# Minibinder replacements against a Pseudomonadota response regulator

The binder covers a largely helical surface of its target, a response regulator from Pseudomonadota. A proline, a leucine and a phenylalanine form a hydrophobic patch there, bordered by a histidine and several charged side chains.

Target sequence: MLFGRKTPRLKRILVVEDEPLVAFDNEHLLGDAGYTVVATVDRVTDAVRVIETDGLDLVLSDVRLSGDGDGLDVARAAQARGVPLLFVTGTCPMDAAAISVGCLAKPYSPRDLLAAIEAVEAKVVGDRIRRRPPGLQLFD

Starting binder, 84 residues: GLRAELRRIGLSDEAIENILNFVANISFRGYQRIFDRFMARYRAAMANRSESDDAAHNREKFGKFLPLFRAVYRYLRARDRRQR

The two are predicted to dock like this:
Amino acid sequence: MLFGRKTPRLKRILVVEDEPLVAFDNEHLLGDAGYTVVATVDRVTDAVRVIETDGLDLVLSDVRLSGDGDGLDVARAAQARGVPLLFVTGTCPMDAAAISVGCLAKPYSPRDLLAAIEAVEAKVVGDRIRRRPPGLQLFD
Amino acid sequence: GLRAELRRIGLSDEAIENILNFVANISFRGYQRIFDRFMARYRAAMANRSESDDAAHNREKFGKFLPLFRAVYRYLRARDRRQR
Repeated sequence: MLFGRKTPRLKRILVVEDEPLVAFDNEHLLGDAGYTVVATVDRVTDAVRVIETDGLDLVLSDVRLSGDGDGLDVARAAQARGVPLLFVTGTCPMDAAAISVGCLAKPYSPRDLLAAIEAVEAKVVGDRIRRRPPGLQLFD
Repeated sequence: GLRAELRRIGLSDEAIENILNFVANISFRGYQRIFDRFMARYRAAMANRSESDDAAHNREKFGKFLPLFRAVYRYLRARDRRQR
């Protein structure tokens, strides 16, 4: 079987989240699934620094964050570097389509988070999206 | 119970429901790995004596969240013991 275990094509992920249990759970879940969580940050300034200094394949960001600014600022920084960003939030921002690949609604299951990332991966590389979990909204 | 303890810590109803959902979907052993990583970062934050804004932010953040992580730890450990 040439296509047994799936290897992620978007490997290096930045997690931007200010709820500490959510952030640490994402780190655990993504690591077990074969992703590399480059950093987990809770502020715009830290997120922008990582986006500007590390090679990233994907940013997962909440909209509400600690400190000044919000996830829209993170998304604009990611867009400037050509890094796709998926919002993970209770309410998808009105301008999200202009600056992100989509939104995943909270609350979500671990299975749905992984499926959302796989859907983003397929969209980014131009493959067919096999599964869209509940609460995932993807933009063109 | 855990809900009452989280309310005493001062968490919003939304935050409490998110934590209860997280707790429902993780084993004690899974959580132990998360707890150990939190504690390592907590210890690093408290050992950093810098007065910079970043260092002060980290000390406040990790100090504030310690009661939450310990409450979840105690709850999941007790649940795990009952299931043996």

Binder helices 2, 3 and 4 gather around target Pro20, Leu21, Phe24 and His28. All structures and changes in binding described here come from computation, not experiment. Each trial is built on and compared with the parent sequence, meaning the best design up to that point.

## p.Tyr31Phe

The prediction for p.Tyr31Phe is a probable loss in affinity. In the parent sequence, Tyr31 of helix 3 rests against target Leu21. Phenylalanine keeps the ring and lacks only the hydroxyl, which suggests a role for that group, but the variant cannot be placed reliably enough to show one. Tyrosine stays.

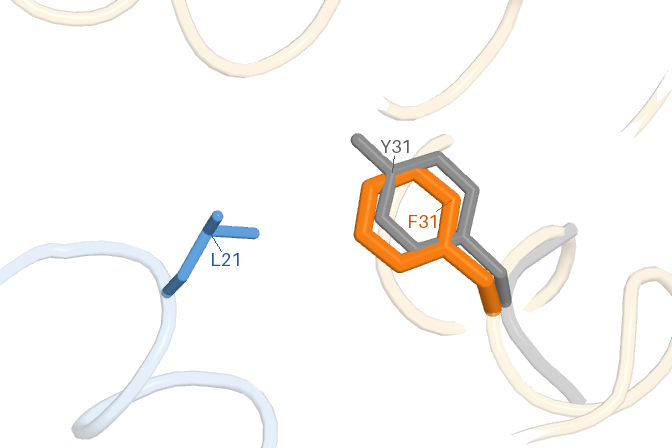
Binder p.Tyr31Phe is overlaid on the parent pose near target Leu21, with the old side chain gray, the new one orange and the target residue blue. These views use one predicted model apiece and draw its polar contacts as dashes; a bond that most other predictions lack is treated as absent in the text.

## p.Ile19Leu/p.Arg33Leu

In the model, the p.Ile19Leu/p.Arg33Leu variant looks like a worse binder than the parent sequence. Binder Ile19 in helix 2 originally touches target Leu21, and Arg33 in helix 3 lies against target His28. The variant's position on the target is uncertain, so neither the altered branching nor the lost charge can be singled out. Both replacements are dropped.

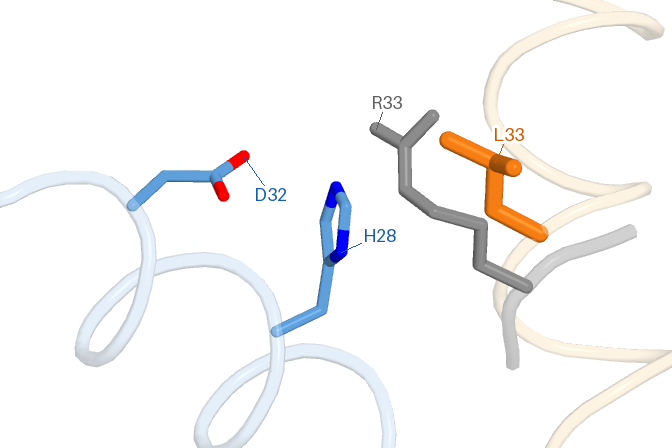
Binder p.Arg33Leu is shown with target His28 and Asp32.

## p.Arg49Gly/p.His57Tyr

Against the target, p.Arg49Gly/p.His57Tyr is predicted to perform worse than the parent sequence. Binder Arg49 sits in a loop without lasting target contact, while His57 in helix 4 leans on target Arg43. Glycine may loosen the loop, or the larger tyrosine may fit poorly, but there is no dependable bound structure to check. Neither is kept.

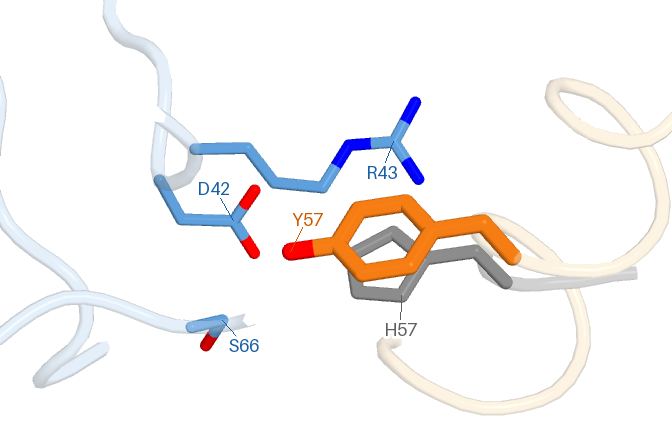
Binder p.His57Tyr is overlaid on the parent pose near target Asp42, Arg43 and Ser66.

## p.Phe38Leu/p.Asp54Tyr

For p.Phe38Leu/p.Asp54Tyr, the expected result is lower affinity. Binder Phe38 in helix 3 meets target Phe24, and Asp54 in helix 4 lies near the similarly charged target Asp46. Any relief from removing that charge may be outweighed by losing the aromatic contact, though the variant's binding mode is unresolved. The parent sequence stands.

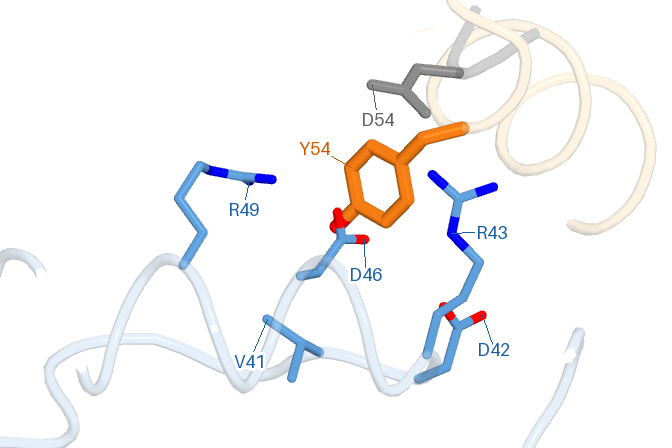
Binder p.Asp54Tyr is overlaid on the parent pose near target Arg43, Asp46 and Arg49.

## p.Arg41Val

As modelled, p.Arg41Val looks like neither a better nor a worse binder than the parent sequence. The long Arg41 side chain in binder helix 3 lies against target Phe24, which the short valine only grazes. Binder Arg37 meanwhile gains a salt bridge to target Glu27, possibly making up the difference. Arginine stays.

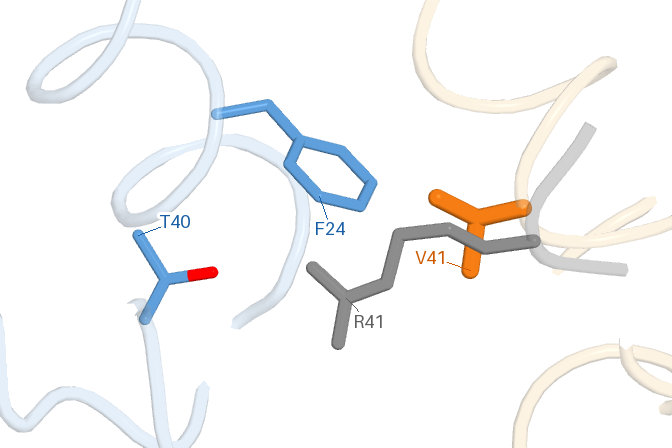
Binder p.Arg41Val is shown with target Phe24 and Thr40.

## p.Phe38Val/p.Phe62Arg

The p.Phe38Val/p.Phe62Arg variant is computed to perform worse than the parent sequence. Both binder rings originally reach target Phe24, Phe38 firmly and Phe62, from helix 4, only lightly. Shrinking one side chain and charging the other plausibly spoils these nonpolar surroundings, although the new contacts cannot be established. The pair is discarded.

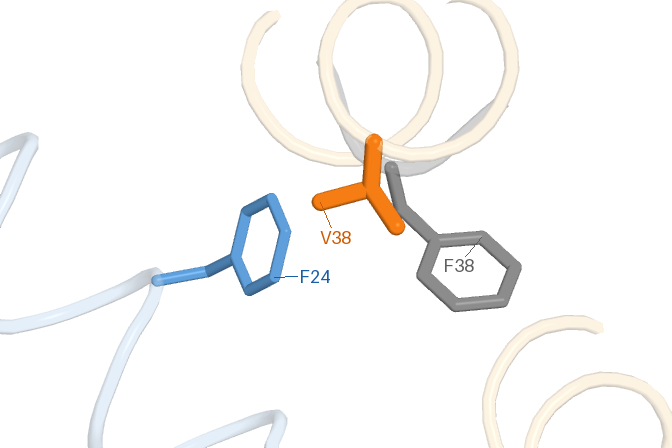
Binder p.Phe38Val is overlaid on the parent pose beside target Phe24.

## p.Asn18Leu/p.His57Asp

The prediction for p.Asn18Leu/p.His57Asp points to a loss in affinity. Binder Asn18 in helix 2 has no consistent target partner in the parent sequence, while His57 rests on target Arg43. Aspartate might seem a good match for that arginine, but it gives up the histidine ring. Without a trustworthy model of the complex, the cause remains open. Neither replacement is kept.

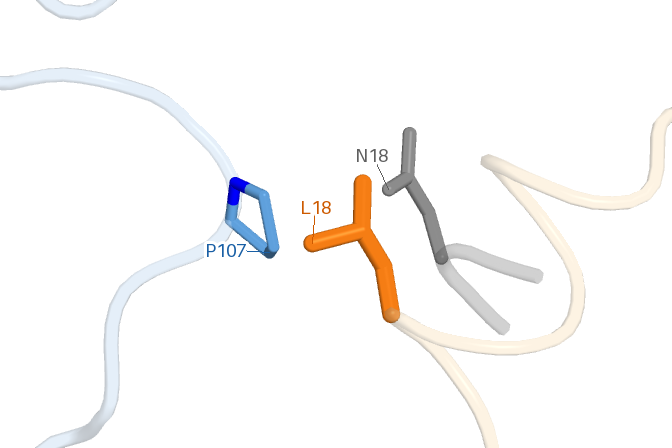
Binder p.Asn18Leu is shown with target Pro107.

## p.Ile19Ser/p.Arg37Asp

In the model, p.Ile19Ser/p.Arg37Asp looks like a far better binder than the parent sequence. In binder helix 3, Arg37 simply lies against target His28, whereas Asp37 hydrogen-bonds to it and also contacts target Phe24. The small, polar Ser19 gives up most of isoleucine's contact with target Leu21.

The interface also shifts elsewhere. Binder Asn18 gains a hydrogen bond to target Glu19, and binder Asp54 a salt bridge to target Arg49, although binder Glu14 now lies near the like charge of Glu19. Binder Tyr31 and Arg33 leave target Leu21 and His28, respectively. The new polar bonds may explain the gain, but neither replacement can be credited alone. Both enter the parent sequence.

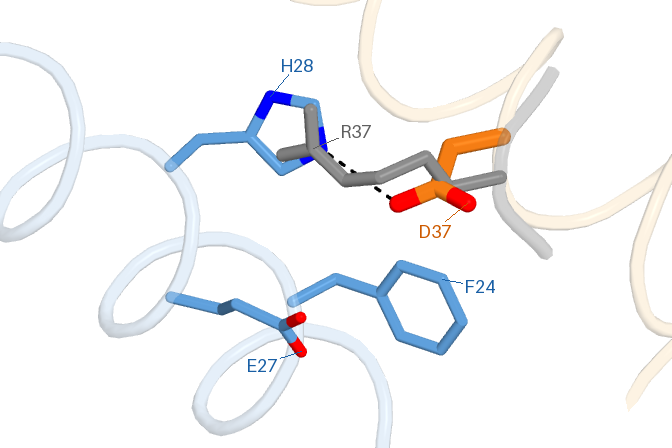
Binder p.Arg37Asp is shown with target Phe24, Glu27 and His28.

## p.Glu14Tyr/p.Asn18Arg

Against the target, p.Glu14Tyr/p.Asn18Arg is predicted to perform far worse than the parent sequence. Glu14 in binder helix 2 forms a salt bridge with target Arg64, while tyrosine finds no stable partner. Binder Arg18 loses asparagine's hydrogen bond to target Glu19 and merely brushes target Val22. The bridge from binder Asp54 to target Arg49 also disappears. These losses probably outweigh the removal of like-charge contacts, and the pair is dropped.

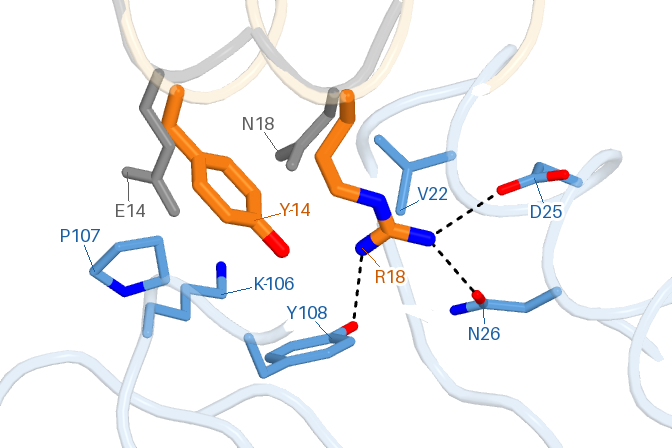
Binder p.Glu14Tyr/p.Asn18Arg is shown near target Val22, Asp25 and Pro107, with the old binder overlaid on the new pose.

## p.Asp37Leu/p.Asp53Tyr

For p.Asp37Leu/p.Asp53Tyr, the expected result is a large loss in affinity. Binder Leu37 contacts target Phe24, Glu27 and His28 but cannot make aspartate's hydrogen bond to the histidine. In helix 4, Tyr53 loses the Asp53 salt bridge to target Arg43 and makes no lasting contact. Among other shifts, binder Ser19 replaces Asn18 in bonding to target Glu19, and binder Ile34 leaves His28. Added packing seems a poor substitute for the lost polar pairings. Both aspartates stay.

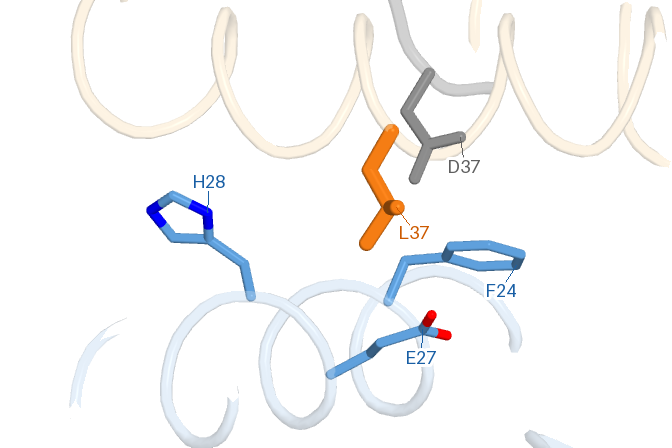
Binder p.Asp37Leu is shown with target Phe24, Glu27 and His28.

## p.Phe65Ala

As modelled, p.Phe65Ala looks like a better binder than the parent sequence. Alanine in binder helix 4 keeps the ring's contact with target Pro20 using only a methyl group. Over in helix 2, binder Asn21 gains contact with target Pro107 and a hydrogen bond to the backbone of target Tyr108. Less bulk may let the binder settle against this loop, even though binder Glu14 now approaches the acidic target Asp62. Ala65 joins the parent sequence.

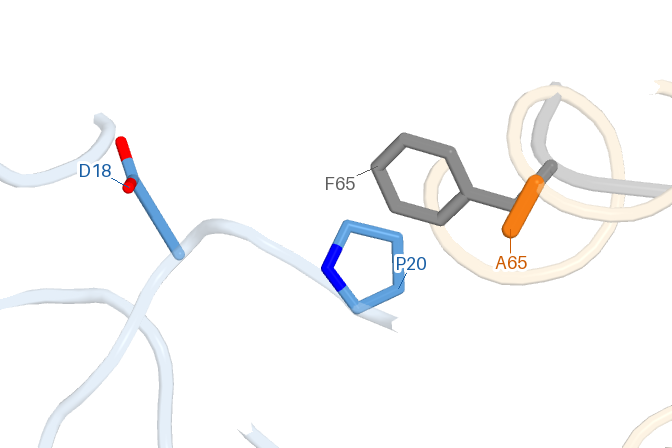
Binder p.Phe65Ala is shown with target Asp18 and Pro20.

## p.Glu14Leu/p.Phe69Val

The p.Glu14Leu/p.Phe69Val variant is computed to perform far worse than the parent sequence. Phe69 in binder helix 4 spans target Pro20, Leu21 and Phe24, while valine scarcely reaches Leu21. Binder Leu14 cannot form the salt bridge to target Arg64. Either loss could be costly, and the return of binder Tyr31 to Leu21 apparently does not compensate. Neither replacement is kept.

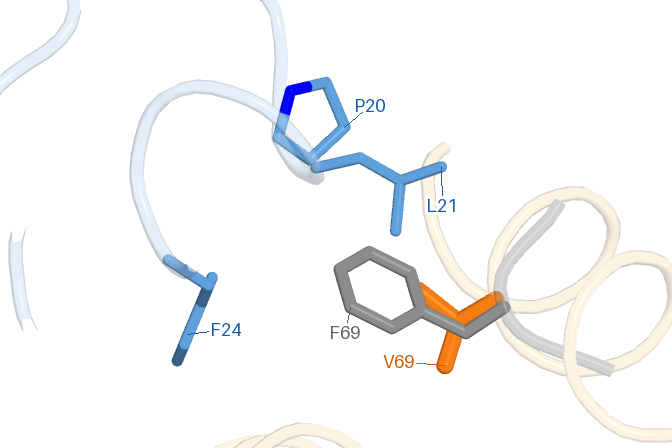
Binder p.Phe69Val is shown with target Pro20, Leu21 and Phe24.

## p.Phe38Ile

The prediction for p.Phe38Ile is a probable drop in affinity. Isoleucine still touches target Phe24, but binder Ile34, Asp37 and Phe69 all lose contact with that ring. Phe38 may therefore organize the packing around it in a way smaller aliphatic side chains cannot, consistent with the paired leucine and valine trials. Phenylalanine stays.

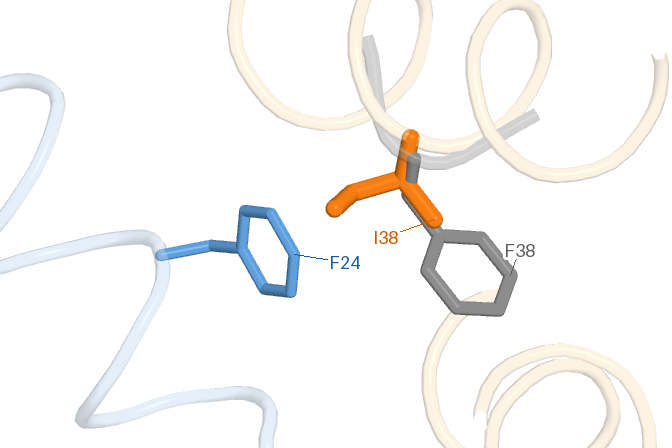
Binder p.Phe38Ile is shown with target Phe24.

## p.Lys61Asn

In the model, p.Lys61Asn appears to bind about as well as the parent sequence. Lys61 in binder helix 4 only skims target Asp42, whereas asparagine hydrogen-bonds to it. The new bond may just offset the loss of lysine's attraction to the acid. The parent sequence is unchanged.

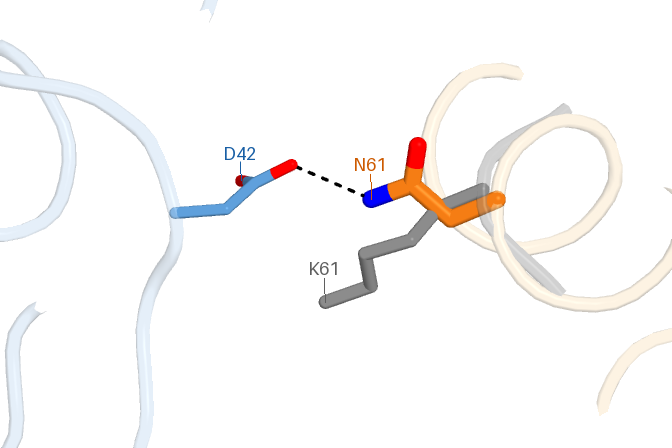
Binder p.Lys61Asn is shown with target Asp42.

## p.Ile34Thr/p.Asp53Trp

Against the target, p.Ile34Thr/p.Asp53Trp is predicted to perform worse than the parent sequence. Thr34 in binder helix 3 keeps isoleucine's contacts with target Phe24 and His28 and adds a hydrogen bond to the histidine. Binder Trp53 lies against target Arg43 without the salt bridge, and binder His57 stops packing against target Asp42. Losing the charge at 53 is a plausible cause, as with tyrosine, but no trial isolates it. The pair is dropped.

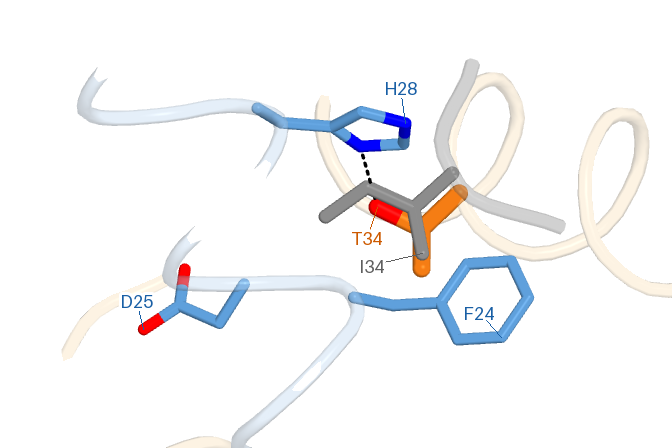
Binder p.Ile34Thr is shown with target Phe24, Asp25 and His28.

## p.Phe22Ile/p.Arg41Lys

For p.Phe22Ile/p.Arg41Lys, no real difference in affinity is expected. Ile22 in binder helix 2 preserves phenylalanine's contacts with target Leu21 and Asp25 and adds target Val22, while binder Ile34 also reaches Asp25. Binder Lys41 stays against target Phe24 but lacks arginine's salt bridge to target Glu27. Gains and losses may cancel, and the parent sequence stands.

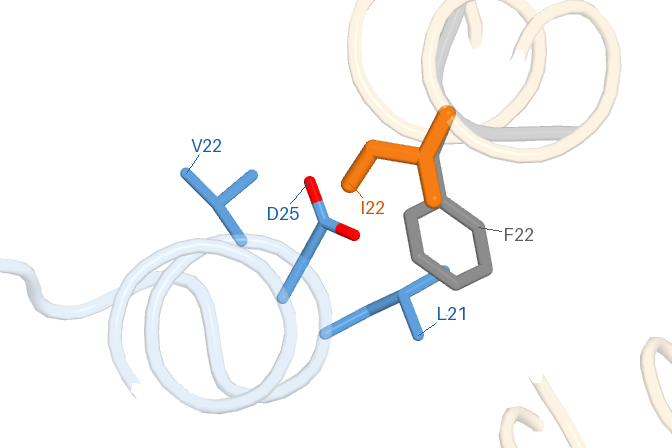
Binder p.Phe22Ile is shown with target Leu21, Val22 and Asp25.

## p.Ile19Ser/p.Arg37Asp/p.Phe65Ala

The best design overall carries p.Ile19Ser/p.Arg37Asp/p.Phe65Ala. It is predicted to bind far better than the starting binder, and its interface is modelled with confidence.

Final binder: GLRAELRRIGLSDEAIENSLNFVANISFRGYQRIFDDFMARYRAAMANRSESDDAAHNREKFGKALPLFRAVYRYLRARDRRQR

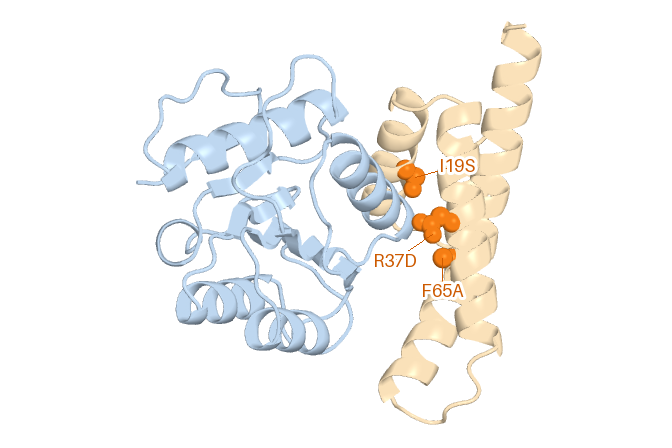
The whole final complex is shown with the target pale blue, the binder pale orange and the side chains that differ from the start as orange spheres.

## What this target wants from a binder

The predictions favor aromatic side chains at binder positions 38 and 69 over the hydrophobic patch of target Pro20, Leu21 and Phe24, with the clearest evidence for Phe38. Binder Phe22, Ile34, Phe62, Leu68 and Val72 complete this cover. Position 65, facing target Pro20, does better with a small alanine than with a ring.

Around the patch, they favor matched polar groups: binder Asp37 with target His28, Glu14 with target Arg64, Asn18 with target Glu19, Asp53 with target Arg43, and Asp54 with target Arg43 and Arg49. These preferences, like that for binder Ser19, rest on paired replacements and are less certain individually. Binder positions 22, 41 and 61 tolerate the alternatives tried.

The predictions disfavor shrinking binder Phe38 or Phe69 to aliphatic side chains and trading the polar partners for hydrophobic bulk. An acidic binder residue near a target acid can still be worth keeping when it also forms a salt bridge.